Biochemist: What surface does this nanobody cover on its target, the Bacteriophage T5 Orf172 DNA-binding domain-containing protein from Trichomonas vaginalis?

Target: MISVAFHGTRAYLIDKSLIPIVLLWLDPVVGYNFITYGSFDTERCSEGLLYIVQKPKDFNTKRYKIGRTYNITQRYDSTVNRVKVVFVNNMRAAETELLEVFEKMYGAPTKGKETFEVDEIDKAIKLFDEVAEKYM

Starting nanobody: QVQLVESGGGLVQAGGSLRLSCAASGSGISRYTMGWYRQAPGKQRDFLAVIDSGGVTDYADSVKGRFTISRDNAKNTAYLQMNSLKVEDTAVYYCAAYKGSYYLHHYWGQGTQVTVSS

The predicted pose of the binder on its target:
């Protein structure tokens, strides 16, 4: 780092490799997108986890819940069966498509919940993976 | 393979207490998640409580504060302590054991009747 004086004020010249760090300091969301994707577009900041889980109340049933989260262990304690959890680049778009695809295949979910009646969980996992791959 | 046998059911007056036991055989339960469920005549099976291998528990809202699940891995047994019993708690109570993280393998007991009289 080199510093120079200009009109009695110190100014710093920074290496271009430090620009992402400066951007993170000014706006962490913008800086993260620039470092990760080379873009100021913040849609990619919504990286996270896409999941299929089954809560203890639904064990031995055909009911499964799908969704998105930044942190699966904070969202669900260890009593919840984590059937599938994958990282995706745009979890909001991924979840939106996943819900649409699951609603088309299995019918409308319960109100206020993303819970579906799934006949064969293996097929649902394959469907989930097909959607998730688009956002990896 | 795990075989589960429930015991400790019976007739109890409202406001009373009862402790159910779930004895396992065939293998140890230390790696299993243990659960209790009940089914009243003409109704669907209800979730009551679960305890995982690390001792983390979850309860149905309808029994939270009244029922307590526990386990004794040395005795290969899970328990359900039921306090402040109500007539609506009358049901067949089932123990379950779960193992696995992808395909949840499960085993059920045959059930024990609990009848709460007013």
């Amino acid at each position: 780092m080199i510093s120079v004086a200009f009109h009695g004020t110190r100014a710093y010249l920074i290496d271009k490799s430090l620009i992402p760090i400066v951007l993170l300091w000014l706006d962490p969301v913008v800086g993260y997108n620039f470092i990760t994707y080379g873009s100021f577009d913040t849609e990619r900041c919504s990286e996270g986890l896409l999941y299929i889980v089954q809560k203890p109340k639904d064990f031995n049933t055909k009911r499964y819940k799908i969704g998105r989260t930044y942190n699966i262990t904070q969202r669900y304690d260890s009593t919840v069966n984590r059937v599938k959890v994958v990282f995706v680049n745009n979890m909001r778009a991924a979840e939106t498509e996943l819900l649409e695809v699951f609603e088309k295949m299995y019918g409308a979910p319960t109100k206020g919940k993303e819970t579906f009646e799934v006949d064969e969980i293996d097929k649902a996992i394959k469907l989930f993976d097909e959607v998730a791959e688009k956002y990896m | 393979q795990v075989q589960l046998v429930e015991s400790g059911g019976g007739l109890v007056q409202a406001g009373g207490s009862l402790r159910l036991s779930c004895a396992a055989s065939g293998s140890g339960i230390s790696r299993y998640t243990m659960g209790w469920y009940r089914q009243a005549p003409g109704k669907q099976r209800d979730f009551l409580a679960v305890i995982d291998s690390g001792g983390v528990t979850d309860y149905a809202d309808s029994v939270k504060g009244r029922f307590t699940i526990s386990r004794d891995n040395a005795k290969n047994t899970a328990y359900l302590q039921m306090n402040s019993l109500k007539v609506e708690d009358t049901a067949v109570y089932y123990c379950a054991a779960y193992k696995g993280s992808y395909y949840l393998h499960h085993y059920w007991g045959q059930g024990t009747q609990v009848t709460v009289s007013s």

Structural biologist: It covers target P56 to N60, D77 to N81, and a helix bearing I121, D122 and I125, using CDR2, CDR3 and some framework. Numbering runs sequentially along each chain. Every structure and binding verdict here is a prediction from a modelled interface, not a measurement.

Biochemist: The starting design is our baseline. Binder D52 hydrogen-bonds to target S78 and touches T79, binder D58 grazes target P56 and T79, and binder Y103 lies against target I121 and D122, bonding to the latter. After D52N/D58E/Y103T, how well does it bind?

Structural biologist: Far less well, by prediction. No reliable pose emerges, so contacts cannot tell us why.

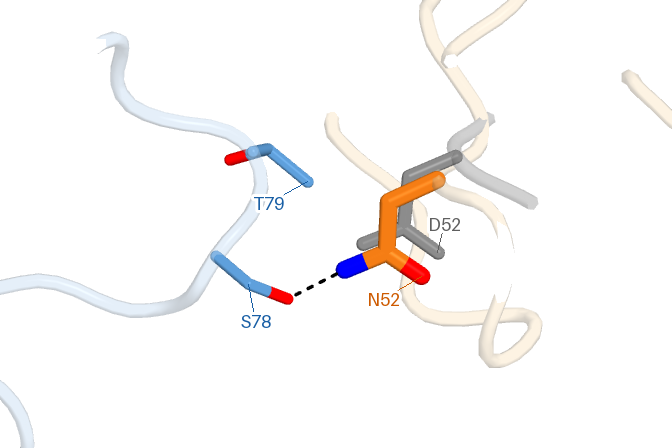
D52N near target S78 and T79, with the old side chain gray, the new one orange and target residues blue. Throughout, dashed lines are the polar contacts of just the one model drawn; a bond that most other predictions lack is treated as absent in the text.

Biochemist: Binder V56 rests on target D77 and T79, binder Y98 on target F59, and binder Y98 and H106 both hydrogen-bond to target N60. What does V56G/Y98F/H106S do to the interaction?

Structural biologist: It is predicted to tighten it, and becomes the baseline. Phenylalanine keeps only the F59 contact, serine still bonds to N60, and glycine just skims the target. Less crowding around N60 may help, though no mutation is isolated.

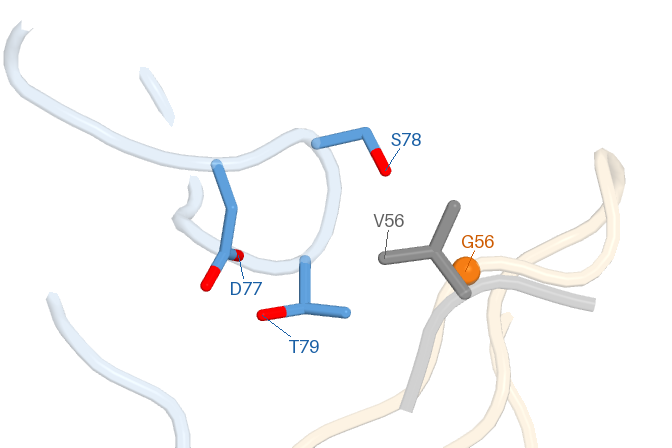
V56G beside target D77, S78 and T79.

Biochemist: Binder T57 grazes target T79, and binder F98 meets target F59. Can T57S/F98S out-bind the new baseline?

Structural biologist: No, it is predicted to fall far short, with no dependable pose. Losing the ring against F59 is a plausible cause.

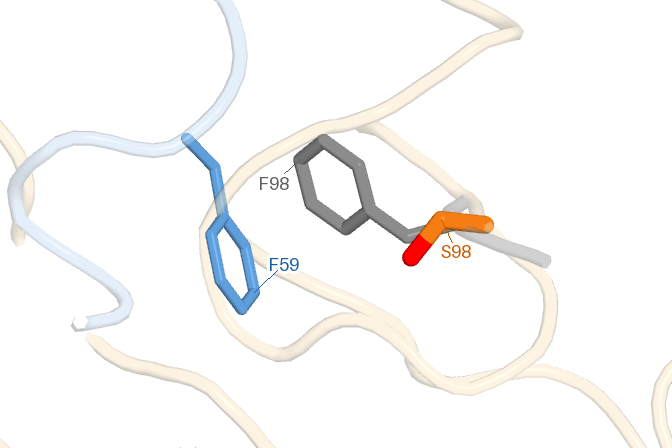
F98S near target F59, with the variant laid onto the earlier design's pose.

Biochemist: Binder L104 sits against target F59 and N81, while binder S106 bonds to target N60. Is the binder improved by L104I/S106V?

Structural biologist: It appears not; predicted binding worsens sharply. Isoleucine keeps both partners, but valine touches N60 with no hydroxyl to bond to it. That loss, or isoleucine's different branching, may explain the drop.

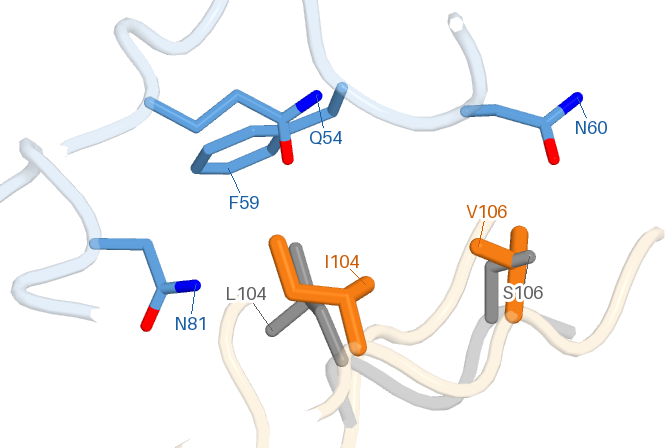
L104I/S106V with target F59, N60 and N81.

Biochemist: Binder T57 skims target T79, binder S101's backbone bonds to target N81, and binder Y103 engages target I121 and D122. Does T57L/S101G/Y103H weaken binding?

Structural biologist: No, it strengthens predicted binding, and all three carry forward. Leucine makes only glancing contact, glycine keeps the backbone bond, and histidine bonds to D122 without tyrosine's packing. The contacts don't explain the gain; perhaps glycine lets CDR3 settle more easily.

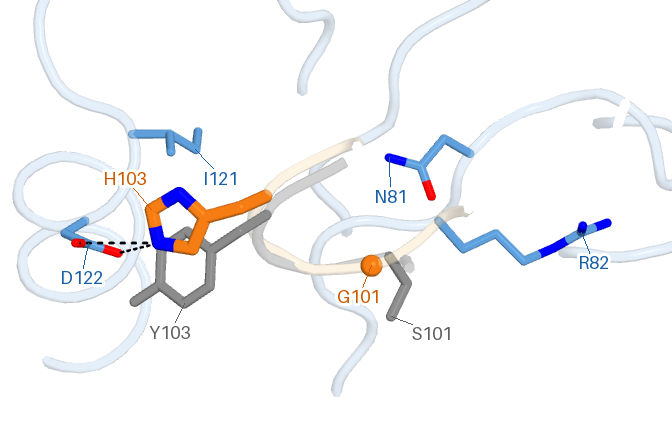
S101G/Y103H with target N81, R82, I121 and D122.

Biochemist: Binder L57 brushes target D77 and T79. Binder F98 and L104 share target F59, with the leucine also reaching target N81. How would you categorise L57H/F98V/L104Q?

Structural biologist: Strongly affinity-reducing, by prediction. Valine and glutamine both reach F59, and glutamine adds hydrogen bonds to target Q54 and the N60 backbone. These apparently cannot make up for a smaller, more polar covering over F59.

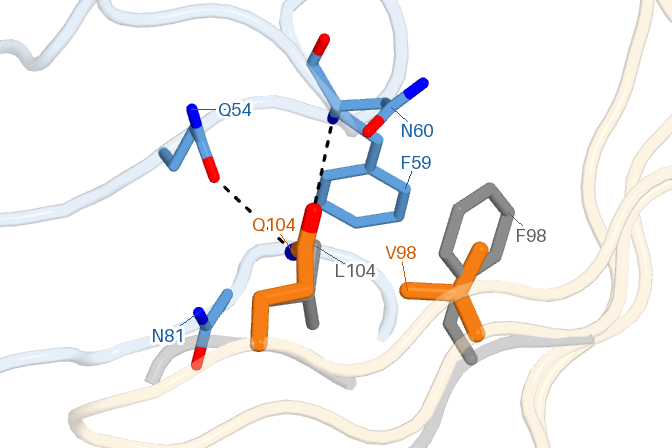
F98V/L104Q with target Q54, F59, N60 and N81.

Biochemist: Binder L57 is still at the edge by target T79, and binder L104 against target F59 and N81. After L57P/L104Y, how well does it bind?

Structural biologist: Much less well, the prediction says. Tyrosine keeps both partners, but proline has no lasting contact, binder D58 leaves target T79, and binder Y102 leaves target I125. Proline may distort CDR2, or tyrosine's bulk may shift CDR3.

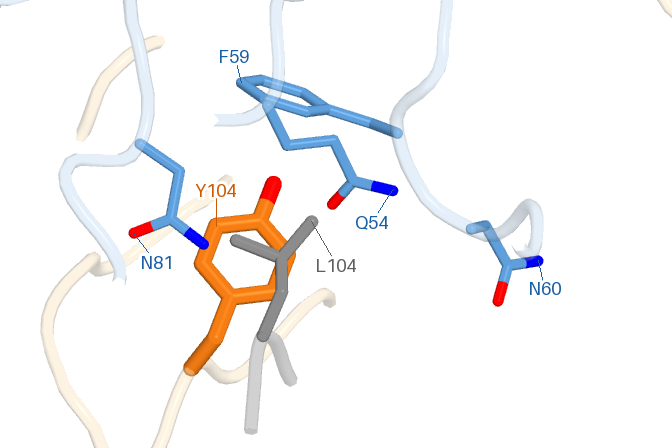
L104Y among target Q54, F59, N60 and N81.

Biochemist: Binder D58 touches target T79, near the similarly charged target D77. Binder G101 bonds to target N81, and binder L104 meets target F59 and N81. What does D58G/G101A/L104I do to the interaction?

Structural biologist: It loosens the modelled interaction. The like-charge pairing goes, but so do the backbone bond and position 104's packing against N81. Binder Y102 also loses its hold on target K84. Those losses may outweigh any electrostatic relief.

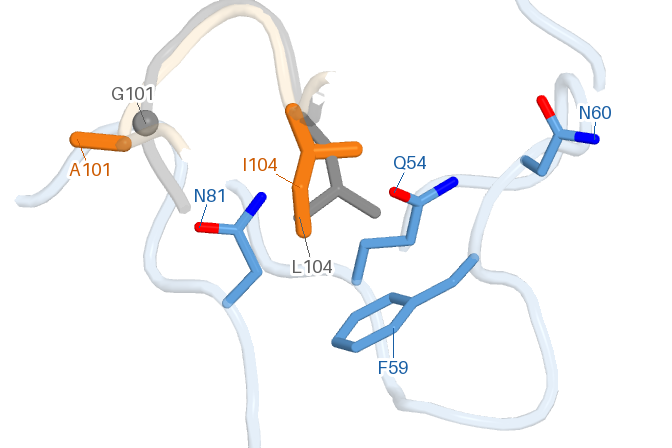
G101A/L104I with target F59, N60 and N81.

Biochemist: Binder G100 hardly reaches target N81, while binder Y102 lies along target V83, K84 and I125, hydrogen-bonding to K84. Can G100L/Y102L out-bind the baseline?

Structural biologist: Yes, it is predicted to, and it becomes the baseline. Binder L102 retains only I125, but binder L100 now presses against target F59 and N81. Burying more of F59 could be the benefit, although the two mutations are not separated.

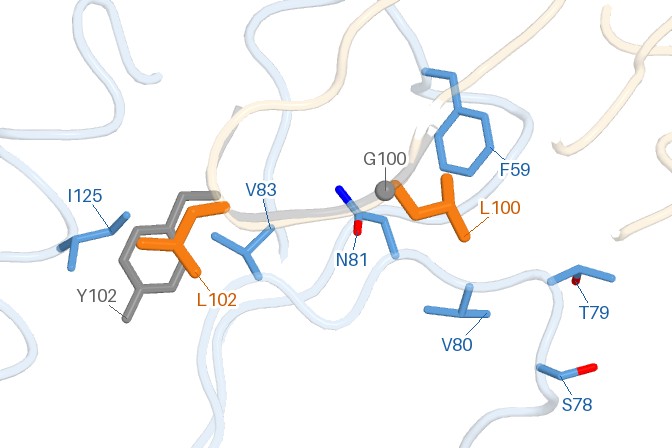
G100L/Y102L with target F59, N81, V83 and I125.

Biochemist: Binder D52 bonds to target S78, and binder F98 and L104 flank target F59. Is the binder improved by D52E/F98M/L104Y?

Structural biologist: It appears not; computed binding is far worse. Glutamate keeps the S78 bond and methionine meets F59, but tyrosine only grazes the surface, and binder H103 loses its bond to target D122. The ring may fit poorly in leucine's space.

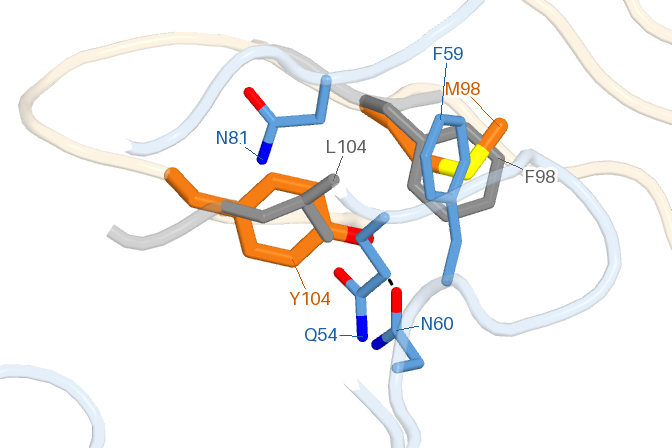
F98M/L104Y beside target F59, N60 and N81.

Biochemist: Binder L57 skims target D77 and T79, binder F98 contacts target F59, and binder L100 spans target F59 and N81. Does L57A/F98N/L100F weaken binding?

Structural biologist: Yes, greatly, by prediction. There is no trustworthy pose, so disrupted packing around F59 is only a guess.

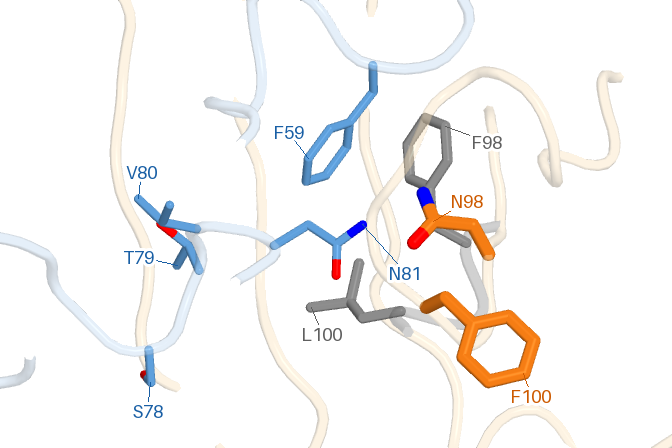
F98N/L100F near target F59 and N81, with the variant laid onto the earlier design's pose.

Biochemist: Binder L100 covers target F59 and N81, and binder H103 bonds to target D122. How would you categorise L100N/H103S?

Structural biologist: Sharply affinity-reducing in the model. Asparagine keeps N81 but loses F59, and serine only brushes target I121 and D122, presumably too short to bond. Either loss could matter.

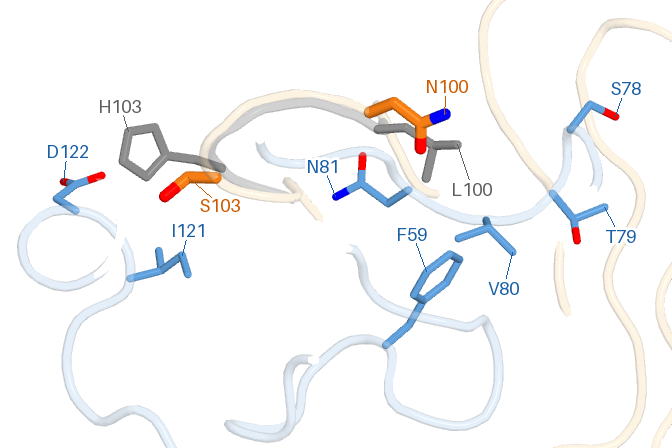
L100N/H103S with target F59, N81, I121 and D122.

Biochemist: Binder F98 meets target F59, binder H103 bonds to target D122, and binder L104 touches target F59 and N81. After F98T/H103Y/L104M, how well does it bind?

Structural biologist: It is expected to bind far less well. Tyrosine still bonds to D122, threonine touches F59, and methionine keeps F59 but trades N81 for target N60. A small polar side chain likely replaces the phenyl ring poorly, though the other mutations may contribute.

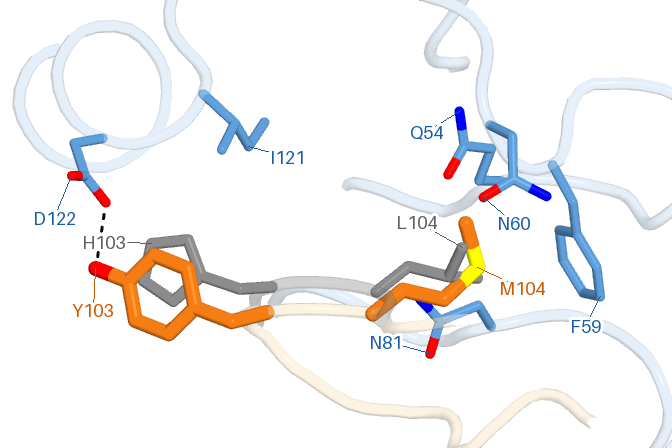
H103Y/L104M with target F59, N60, N81 and D122.

Biochemist: Binder V50 nestles against target P56 and T79, binder D52 bonds to target S78, and binder F98 rests against target F59. What does V50G/D52S/F98I do to the interaction?

Structural biologist: It loosens the predicted interaction considerably. Serine preserves the S78 bond and isoleucine reaches F59, but glycine gives up valine's packing. A gap there, or the missing aromatic ring, may be responsible.

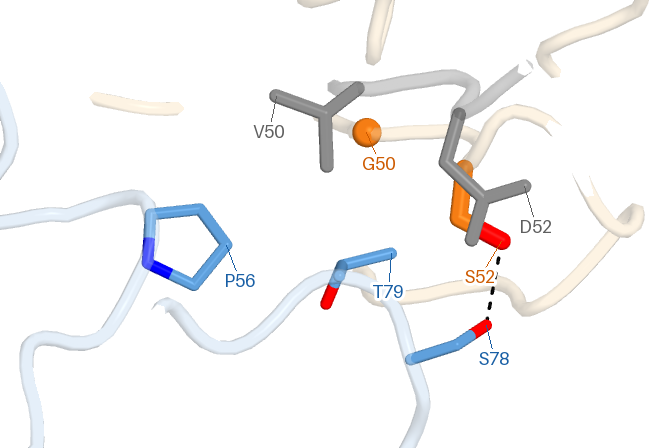
V50G/D52S beside target P56, S78 and T79.

Biochemist: Binder D52 bonds to target S78, binder D58 sits by target D77 and T79, and binder L100 contacts target F59 and N81. Can D52Y/D58S/L100N out-bind the baseline?

Structural biologist: No, it is predicted to fall far short. No convincing pose remains to explain it, although a bulky ring beside S78 and a polar residue beside F59 are both suspects.

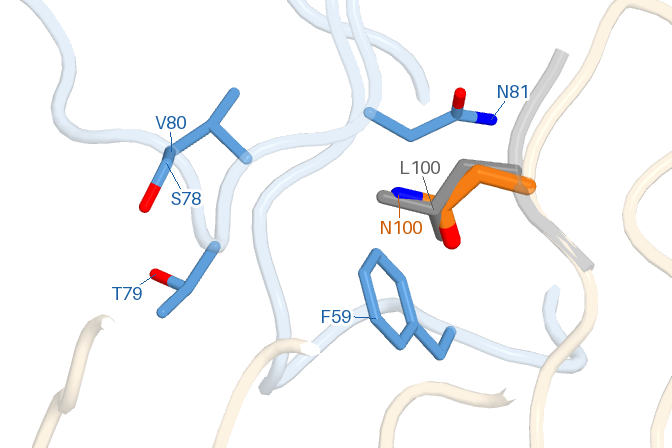
L100N near target F59, T79 and N81.

Biochemist: Binder L57 grazes target D77 and T79, while binder F98 and L100 both lean on target F59. Is the binder improved by L57K/F98N/L100T?

Structural biologist: It appears not; modelled binding worsens. Lysine only skims T79 and asparagine still meets F59, but threonine holds just target N81. Binder D52 gains a bond to the target's T79 backbone, while binder Y37 loses its bond to target P56. Thinner hydrophobic cover on F59 is a likely cost.

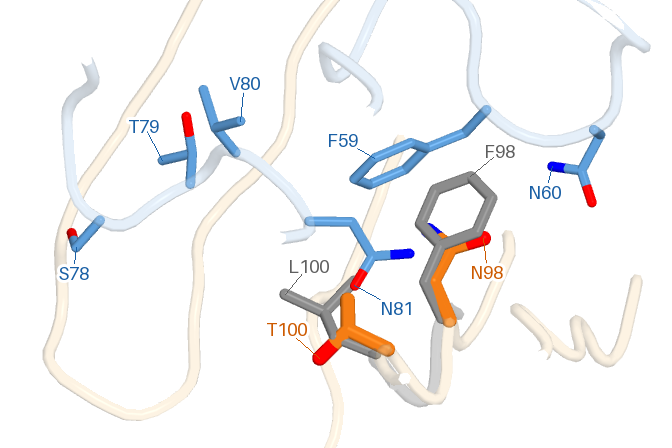
F98N/L100T with target F59, N60 and N81.

Biochemist: Binder L100 and L104 each touch target F59 and N81. Does L100Q/L104Y weaken binding?

Structural biologist: Yes, predicted binding drops steeply. Tyrosine keeps both contacts, but glutamine loses F59, and binder G101's backbone bond to N81 disappears. The leucines may help seat the loop between them.

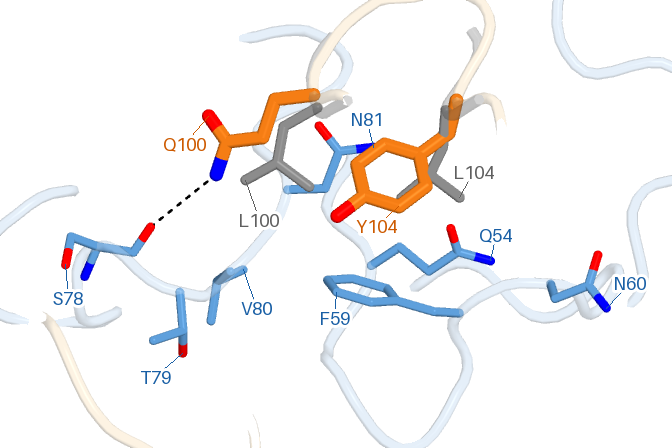
L100Q/L104Y with target F59, S78 and N81.

Biochemist: Binder G56 brushes target S78 and T79, and binder L104 lies against target F59 and N81. How would you categorise G56P/L104F?

Structural biologist: Strongly affinity-reducing, as computed. Proline picks up target D77, and phenylalanine keeps F59 but loses N81. Binder D58 and H103 also lose their contacts with target T79 and D122, respectively. A stiffer CDR2 or an oversized ring could shift the fit.

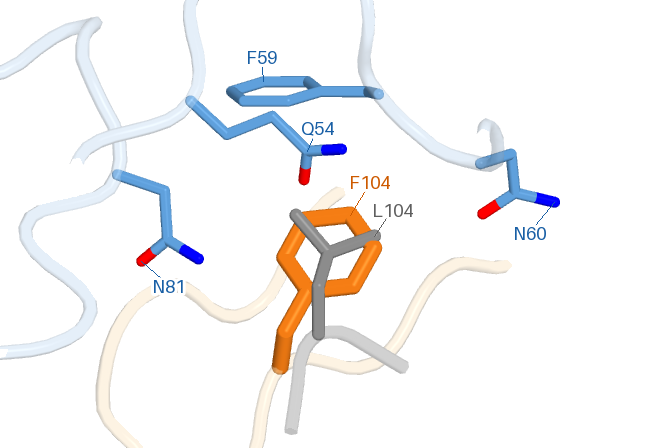
L104F among target Q54, F59, N60 and N81.

Biochemist: Which design is best across the rounds?

Structural biologist: The baseline carrying V56G/T57L/Y98F/G100L/S101G/Y102L/Y103H/H106S. It is predicted to bind far better than the start, with a confidently modelled interface.

Final nanobody: QVQLVESGGGLVQAGGSLRLSCAASGSGISRYTMGWYRQAPGKQRDFLAVIDSGGGLDYADSVKGRFTISRDNAKNTAYLQMNSLKVEDTAVYYCAAFKLGLHLHSYWGQGTQVTVSS

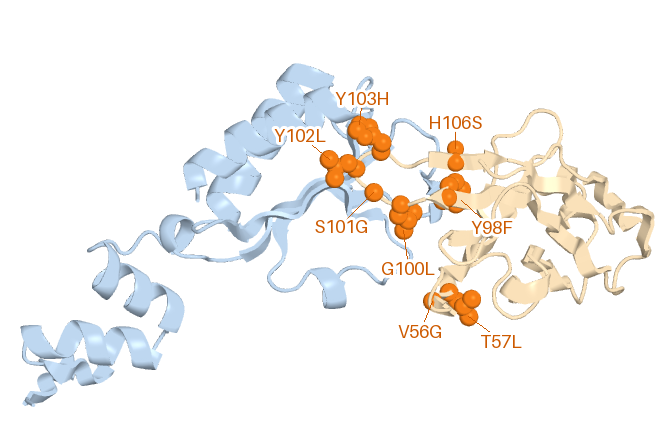
The whole final complex, with the target pale blue, the binder pale orange and side chains that differ from the start as orange spheres.

Biochemist: So what does this target want from a binder?

Structural biologist: The predictions favor hydrophobic cover for target F59: phenylalanine at binder position 98 and leucines at 100 and 104, which also reach target N81. Binder F47 and V50 cover target P56, binder L102 meets target I125, and binder W108 meets target N60. Around these, they favor hydrogen bonds from binder Y37 to the target's P56 backbone, binder D52 to target S78, binder G101's backbone to target N81, binder H103 to target D122, and binder S106 to target N60.

They disfavor non-aromatic residues at binder position 98, polar ones at 100, rings or other replacements for leucine at 104, and giving up the hydroxyl at 106. Extra hydrogen bonds or removal of a like charge do not rescue variants that disturb this core. Since every round combines mutations, each single-position preference remains an inference.